Mutations in a minibinder against Holin

The target is Holin: MDEFNPGGGTLGAIGAAITAFIGGFFWLRKTLASTAADVAGDRAEVNMIQVLQEENARLRERLTAVEQERNEQFKQIADLSAQLQIIQDKVQTLTTTNQQLSEEVQRLRAAVERTS

The starting binder: MSKEELEELKKEIVKAEEKIAKEIEQLKDIAELIIYLGGLLELVQRIFNGEIEPPSEEYFIALVDELAKVIQEIIEKLKEVV

Predicted starting complex, target first:
Amino acid sequence: MDEFNPGGGTLGAIGAAITAFIGGFFWLRKTLASTAADVAGDRAEVNMIQVLQEENARLRERLTAVEQERNEQFKQIADLSAQLQIIQDKVQTLTTTNQQLSEEVQRLRAAVERTS
Amino acid sequence: MSKEELEELKKEIVKAEEKIAKEIEQLKDIAELIIYLGGLLELVQRIFNGEIEPPSEEYFIALVDELAKVIQEIIEKLKEVV
Repeated sequence: MDEFNPGGGTLGAIGAAITAFIGGFFWLRKTLASTAADVAGDRAEVNMIQVLQEENARLRERLTAVEQERNEQFKQIADLSAQLQIIQDKVQTLTTTNQQLSEEVQRLRAAVERTS
Repeated sequence: MSKEELEELKKEIVKAEEKIAKEIEQLKDIAELIIYLGGLLELVQRIFNGEIEPPSEEYFIALVDELAKVIQEIIEKLKEVV
């Protein structure tokens, strides 16, 4: 009873690369905090962290804007779908009414022709 | 019933038949637009749900604009029937 997943090789490689990158970043940050002898290196790493934080904020702003746009598109599509349903119902009602009127007129016409 | 009353009734029947025929033709035109609209809406919904990749975002926006314009055309045609 083995739970091997034969399709996991590519996903495993990507996951390992991401984990190594994240783990390397945390390790580097701790190492730099404990190494006080290289002030120029510490300042460069702090600047890199600020750049990454700003990029993260920008990406989050983009995600929020996309989600808002998607919500607006959803509302627009839902409104159009509701209008279509109302139109379909009205056409069905008019069609039924028209058929009933046609049958009444046919009966009246037949009665008039018999009287003639 | 007098001959004059019968002739008046025949005229009323002809007018009713003409009105019914005109309404049937208008409803057929509207039904064709509704079928087209249903296809547009299906396509828009599949693109929005990620089932179909549009060639561009502008293409999707144009589809939604076309859908809205066809709905307005149907509404105007329905006013002519009623």

All structures here, and all verdicts on whether a mutation helps, harms or leaves binding alone, come from computation rather than measurement.

Step 1. What happens when Ile13Phe puts an aromatic ring on the binder's first helix? Result: the variant scores far below the starting design. Ile13 rests against the target's Leu108, Arg109 and Val112, whereas with phenylalanine the binder cannot be placed reliably on the target. That leaves no new contacts to inspect, but the ring may be too bulky for a site that suits a compact, branched side chain. Ile13 stays.

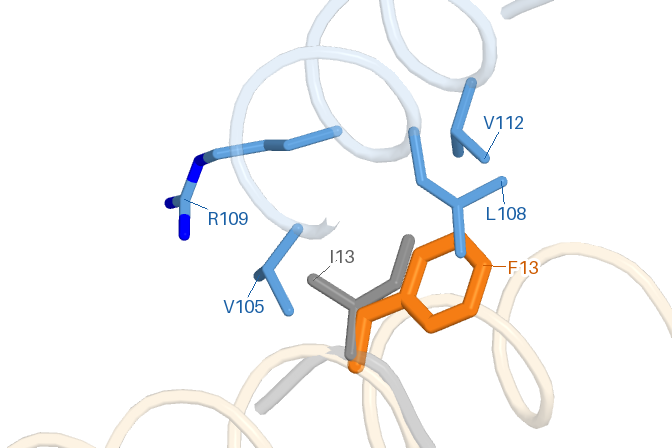
Ile13Phe is overlaid on the earlier design's pose, with the old side chain in gray, the new one in orange and the target's Val105, Leu108, Arg109 and Val112 in blue. Here and below, any dashes link polar atoms that lie close in one sampled model; the text goes by what most predictions agree on, which may be fewer bonds.

Step 2. One helical turn along, how does Glu17Tyr fare? Result: it is predicted to bind much worse than the start. Glu17 lies against the target's Val105 and Arg109, and its negative charge forms a salt bridge with the arginine. Tyrosine is larger and neutral, and the variant has no dependable bound arrangement. The missing charge pair is a likely cause, and the glutamate is kept.

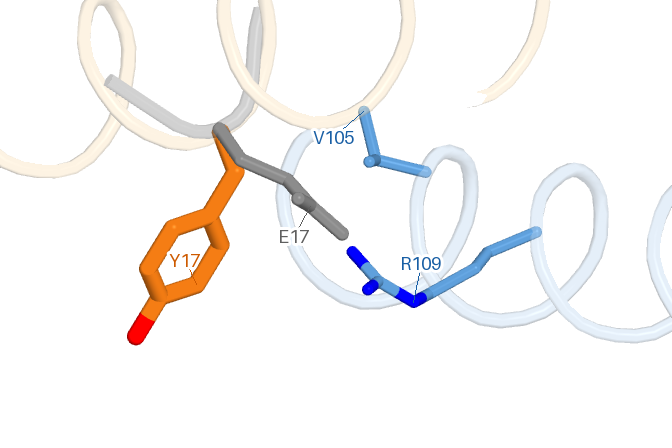
Glu17Tyr is superimposed on the earlier pose beside the target's Val105 and Arg109.

Step 3. On the binder's second helix, what comes of trading a hydrophobic side chain for a charged one with Ile75Lys? Result: this design scores far above the start. Ile75 only grazes the target's Gln83 and Ile87, but Lys75 donates a hydrogen bond to Gln83 and lies against Ile87. The binder's Ala68 also comes into contact with the target's Leu80. Lysine probably suits this mixed patch because it offers a hydrocarbon stem to one neighbor and a polar tip to the other. The variant becomes the best design so far.

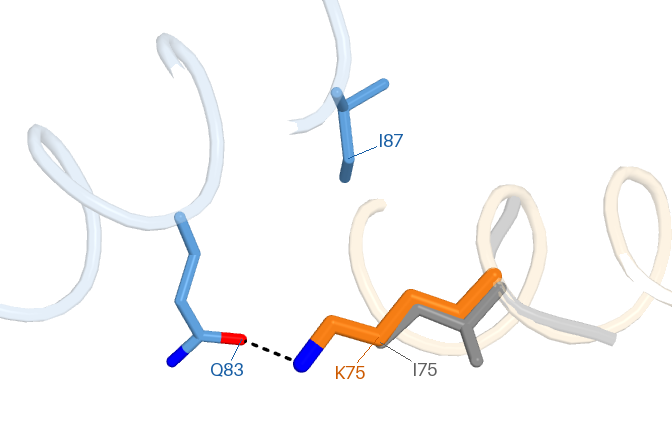
Ile75Lys is shown with the target's Gln83 and Ile87.

Step 4. What about the opposite kind of trade, Lys10Leu, early in the first helix? Result: predicted binding is much worse than for the best design so far. Lys10 touches the target's Val112, and although leucine might seem a natural partner for valine, the variant yields no trustworthy complex. The lysine's reach or charge may matter, but its contact with Val112 does not explain the drop. Lys10 remains.

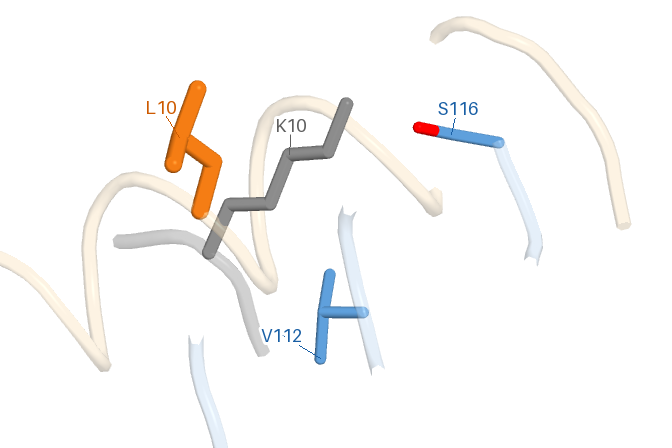
Lys10Leu is laid over the earlier pose near the target's Val112 and Ser116.

Step 5. What does Glu17Gln do, keeping the side chain's shape while removing its charge? Result: it scores far below the best design so far. Glutamine cannot reproduce the salt bridge from Glu17 to the target's Arg109, and the binder's placement again becomes uncertain. Since a bulky neutral replacement and a similarly sized one both fare badly, the negative charge is probably what counts. The mutation is dropped.

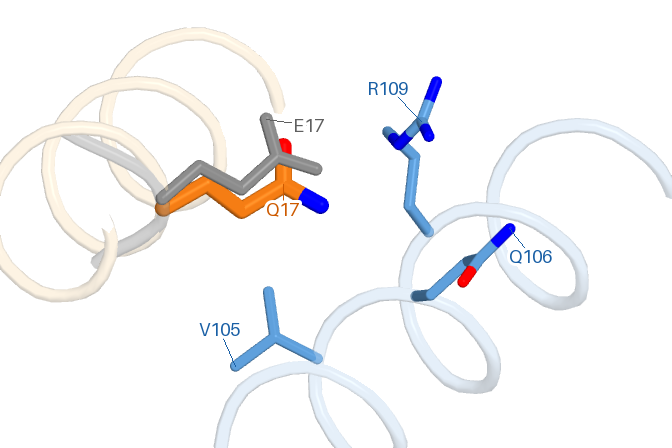
Glu17Gln is overlaid on the earlier pose with the target's Val105, Gln106 and Arg109.

Step 6. At the far end of the first helix, what is the effect of Phe48Ser? Result: the variant is predicted to bind far worse than the best design so far. Phe48 nestles among the target's Arg70, Gln73, Phe74 and Ile77, with a backbone hydrogen bond to Arg70. Serine loses that bond and merely brushes Arg70, Phe74 and Ile77. Farther away, the binder's Ile34, Lys75 and Leu78 lose their packing against the target's Gln88, Ile87 and Val91, respectively. A small polar group apparently cannot cover this patch as the ring does, so Phe48 stays.

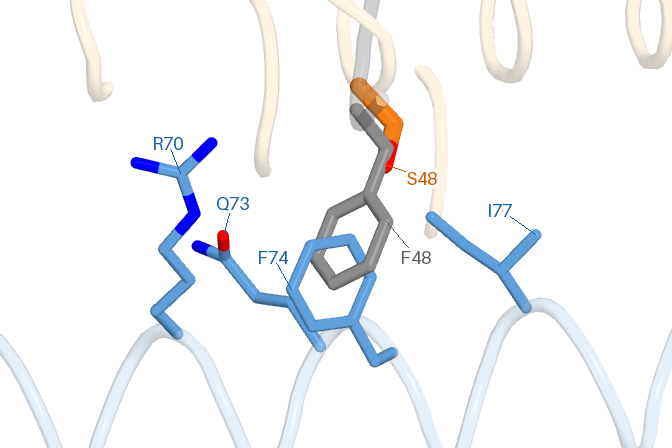
Phe48Ser appears with the target's Arg70, Gln73, Phe74 and Ile77.

Step 7. How does a different ring behave there, in Phe48His? Result: it scores far below the best design so far. Of phenylalanine's partners on the target, histidine keeps only Phe74, and the backbone hydrogen bond disappears. The binder shifts, bringing its Phe60 against the target's Gln73 and its Val64 against Ile77, while its Leu78 leaves the target's Val91. A smaller, more polar ring seems a poor substitute, and it is not adopted.

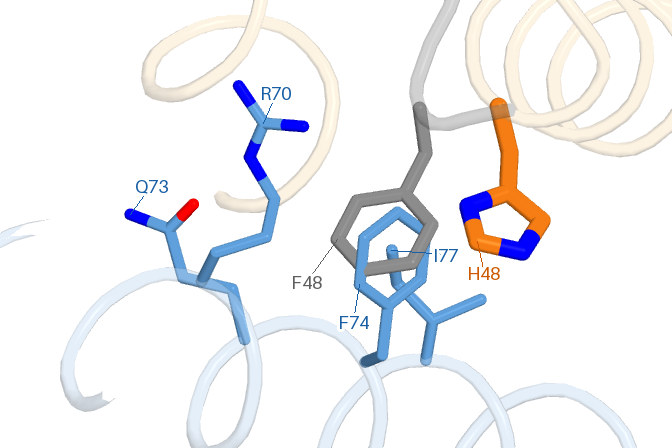
Phe48His is drawn among the target's Arg70, Gln73, Phe74 and Ile77.

Step 8. What follows when Ile71Phe enlarges a hydrophobic residue on the second helix? Result: binding is predicted to be much worse than for the best design so far. Ile71 contacts the target's Leu80 and Gln83; phenylalanine keeps both and adds Ile87, while the binder's Ile34 reaches the target's Leu84. However, the binder's Phe48 and Val64 no longer pack against the target's Arg70 and Gln76, respectively. The binder's Glu57 also moves away from the target's like-charged Glu69. Perhaps the extra bulk loosens that end of the interface, outweighing the local gains. Ile71 is retained.

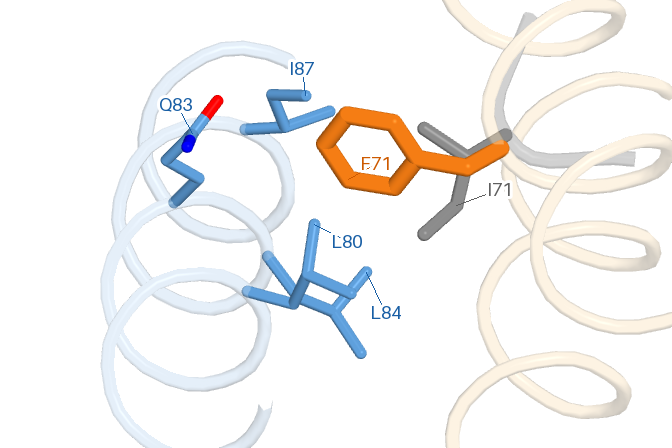
Ile71Phe is shown with the old binder overlaid on the new pose, beside the target's Leu80, Gln83, Leu84 and Ile87.

Step 9. Where does Phe48Ile, hydrophobic but without a ring, leave the design? Result: it scores far below the best design so far. Isoleucine holds on to the target's Phe74 and Ile77 but gives up Arg70 and Gln73, including the backbone hydrogen bond. The binder's Ala68, Lys75 and Leu78 also lose their respective packing with the target's Leu80, Ile87 and Val91. Hydrophobic character alone appears insufficient here, and phenylalanine is kept.

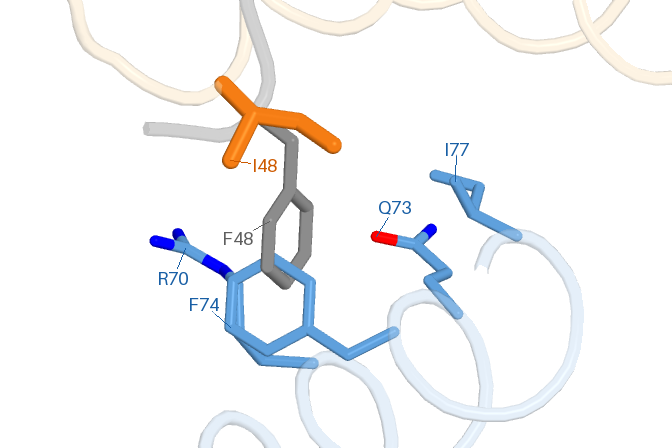
Phe48Ile is seen beside the target's Arg70, Gln73, Phe74 and Ile77.

Step 10. In the middle of the first helix, what does the shortening Leu27Val do? Result: it scores about level with the best design so far. Valine touches the target's Leu94 just as leucine does, suggesting that either aliphatic side chain can serve. The binder's Lys75 and Leu78 lose their packing against the target's Ile87 and Val91, at no evident cost. Those same losses are therefore unlikely to explain steps 6 and 9 on their own. Leu27 stays.

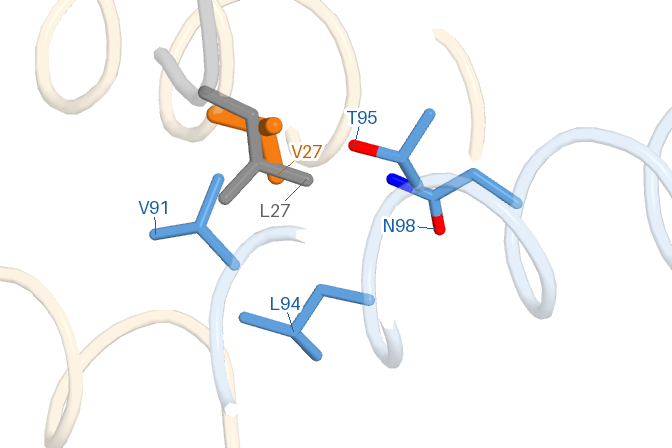
Leu27Val is pictured with the target's Val91, Leu94, Thr95 and Asn98.

Step 11. What if the side chain at binder position 48 is just a methyl group, as in Phe48Ala? Result: the variant is predicted to bind far worse than the best design so far. Alanine contacts the target's Phe74 but loses Arg70, Gln73 and Ile77. The binder's Val64 picks up Ile77, while its Lys75 and Leu78 stop packing against the target's Ile87 and Val91. This again suggests that the patch needs phenylalanine's broad surface, and the mutation is set aside.

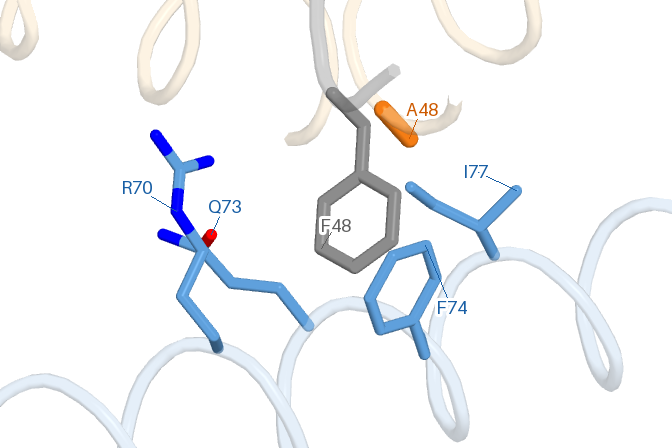
Phe48Ala is displayed with the target's Arg70, Gln73, Phe74 and Ile77.

Step 12. How does the first helix respond to a small polar residue in Ile24Ser? Result: the variant scores above the best design so far. Both isoleucine and serine make only glancing contact with the target's Asn98. The gains lie elsewhere: the binder's Ile20 forms a backbone hydrogen bond with Asn98, and its Glu57 forms a hydrogen bond with the target's Gln73. Serine may leave the asparagine room to settle, though its own contacts do not account for the improvement. Ser24 is carried forward with Lys75.

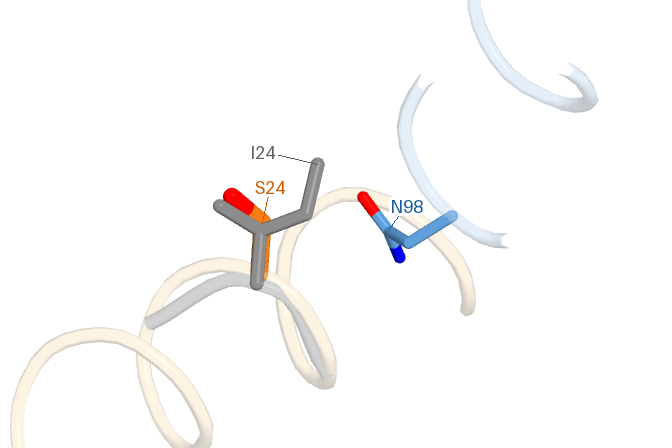
Ile24Ser is shown next to the target's Asn98.

Step 13. What difference does a more flexible side chain make on the second helix, with Leu67Met? Result: predicted binding is about the same as for the best design so far. Either residue rests against the target's Leu80. The binder's Phe60 gains the target's Gln73 and Ile77, and its Ile71 exchanges Leu80 for Ile87, while its Val64 and Ala68 lose the target's Gln76 and Leu80, respectively. The packing seems to be redistributed without net benefit, and Leu67 remains.

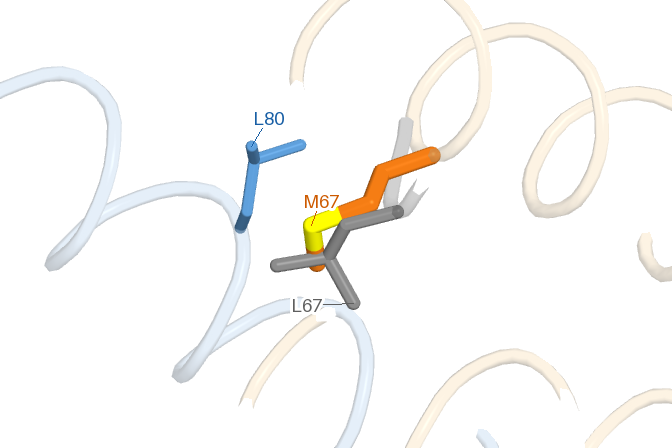
Leu67Met is drawn alongside the target's Leu80.

Step 14. With Ser24 now in the binder, how does Phe48His compare? Result: it scores below the best design so far. Histidine again keeps only the target's Phe74, losing Arg70, Gln73 and Ile77. The binder's Phe60 moves against Gln73, but its Glu57 loses the hydrogen bond to that residue. The penalty is milder than in step 7, yet points to the same preference for a larger, less polar ring. Phe48 stays.

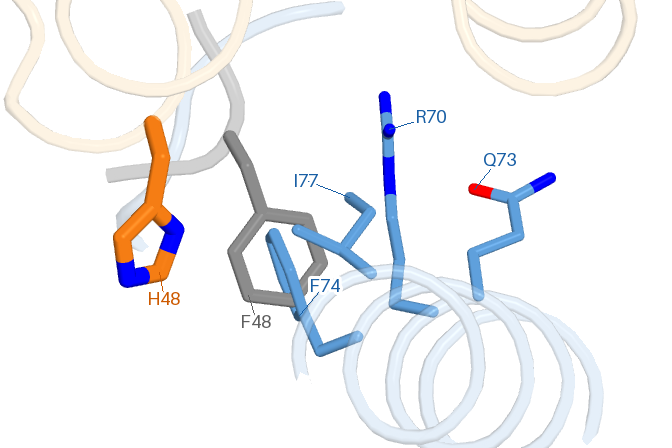
Phe48His is viewed with the target's Arg70, Gln73, Phe74 and Ile77.

Step 15. What happens when Ile20Leu moves a side chain's branch point on the first helix? Result: the variant scores roughly even with the best design so far. Ile20 touches the target's Leu101, Ser102 and Val105, whereas leucine packs only against Leu101. Both have the backbone hydrogen bond to the target's Asn98. The shared interactions may be the more important ones, and isoleucine is kept.

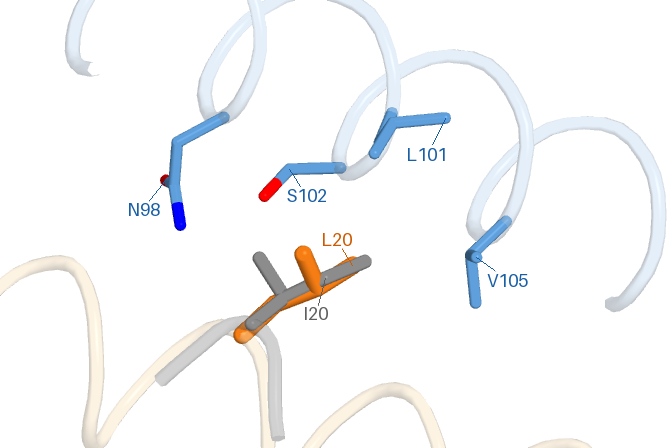
Ile20Leu appears beside the target's Asn98, Leu101, Ser102 and Val105.

Step 16. What comes of trimming a leucine on the first helix with Leu37Ala? Result: this variant is predicted to bind better than the best design so far. Alanine maintains leucine's contact with the target's Leu84, and the binder's Ile71 now reaches Leu84 as well, possibly because the smaller residue makes room. The binder's Glu17 stops packing against the target's Arg109 but keeps the salt bridge, and its Glu57 loses the hydrogen bond to the target's Gln73. Ala37 is adopted.

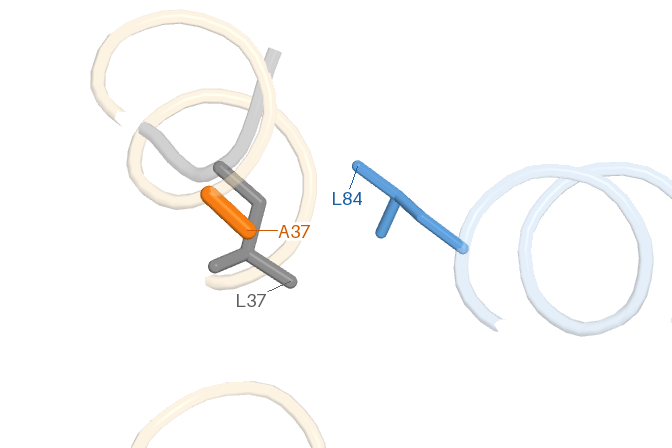
Leu37Ala is shown against the target's Leu84.

The best design overall combines Ile24Ser, Leu37Ala and Ile75Lys. It scores far above the start, and its interface is predicted with confidence.

Its sequence: MSKEELEELKKEIVKAEEKIAKESEQLKDIAELIIYAGGLLELVQRIFNGEIEPPSEEYFIALVDELAKVIQEIKEKLKEVV

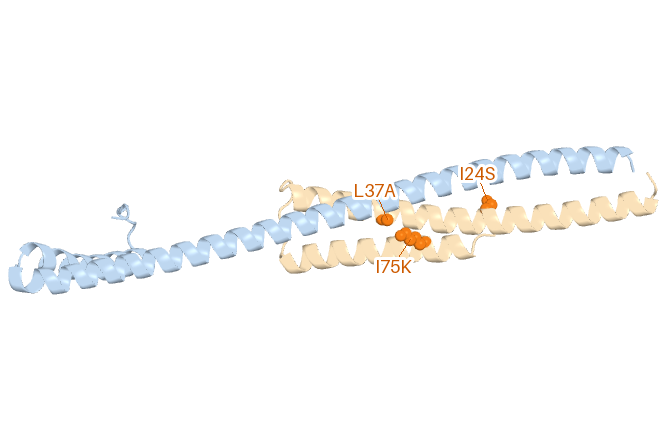
The whole final complex has the target in pale blue and the binder in pale orange, with the side chains from Ile24Ser, Leu37Ala and Ile75Lys as orange spheres.

What, then, does Holin want from a binder? The predictions favor a long, mostly hydrophobic face running along the target's helix, secured near each end. At one end they favor phenylalanine at binder position 48, covering the target's Arg70, Gln73, Phe74 and Ile77. At the other they favor the binder's compact Ile13 against the target's Leu108, Arg109 and Val112, its Lys10 beside Val112, and its negatively charged Glu17 paired with Arg109.

Between the ends, the predictions favor lysine at binder position 75, which can hydrogen-bond to the target's Gln83 while lying against Ile87. They also prefer small residues at binder positions 24 and 37: serine near the target's Asn98 and alanine against its Leu84. Binder positions 20, 27 and 67 tolerate the similar hydrophobic residues tried there.

The binder changes to avoid, by these predictions, are phenylalanine at positions 13 or 71, leucine at 10, a neutral residue at 17, and a smaller or more polar replacement for Phe48.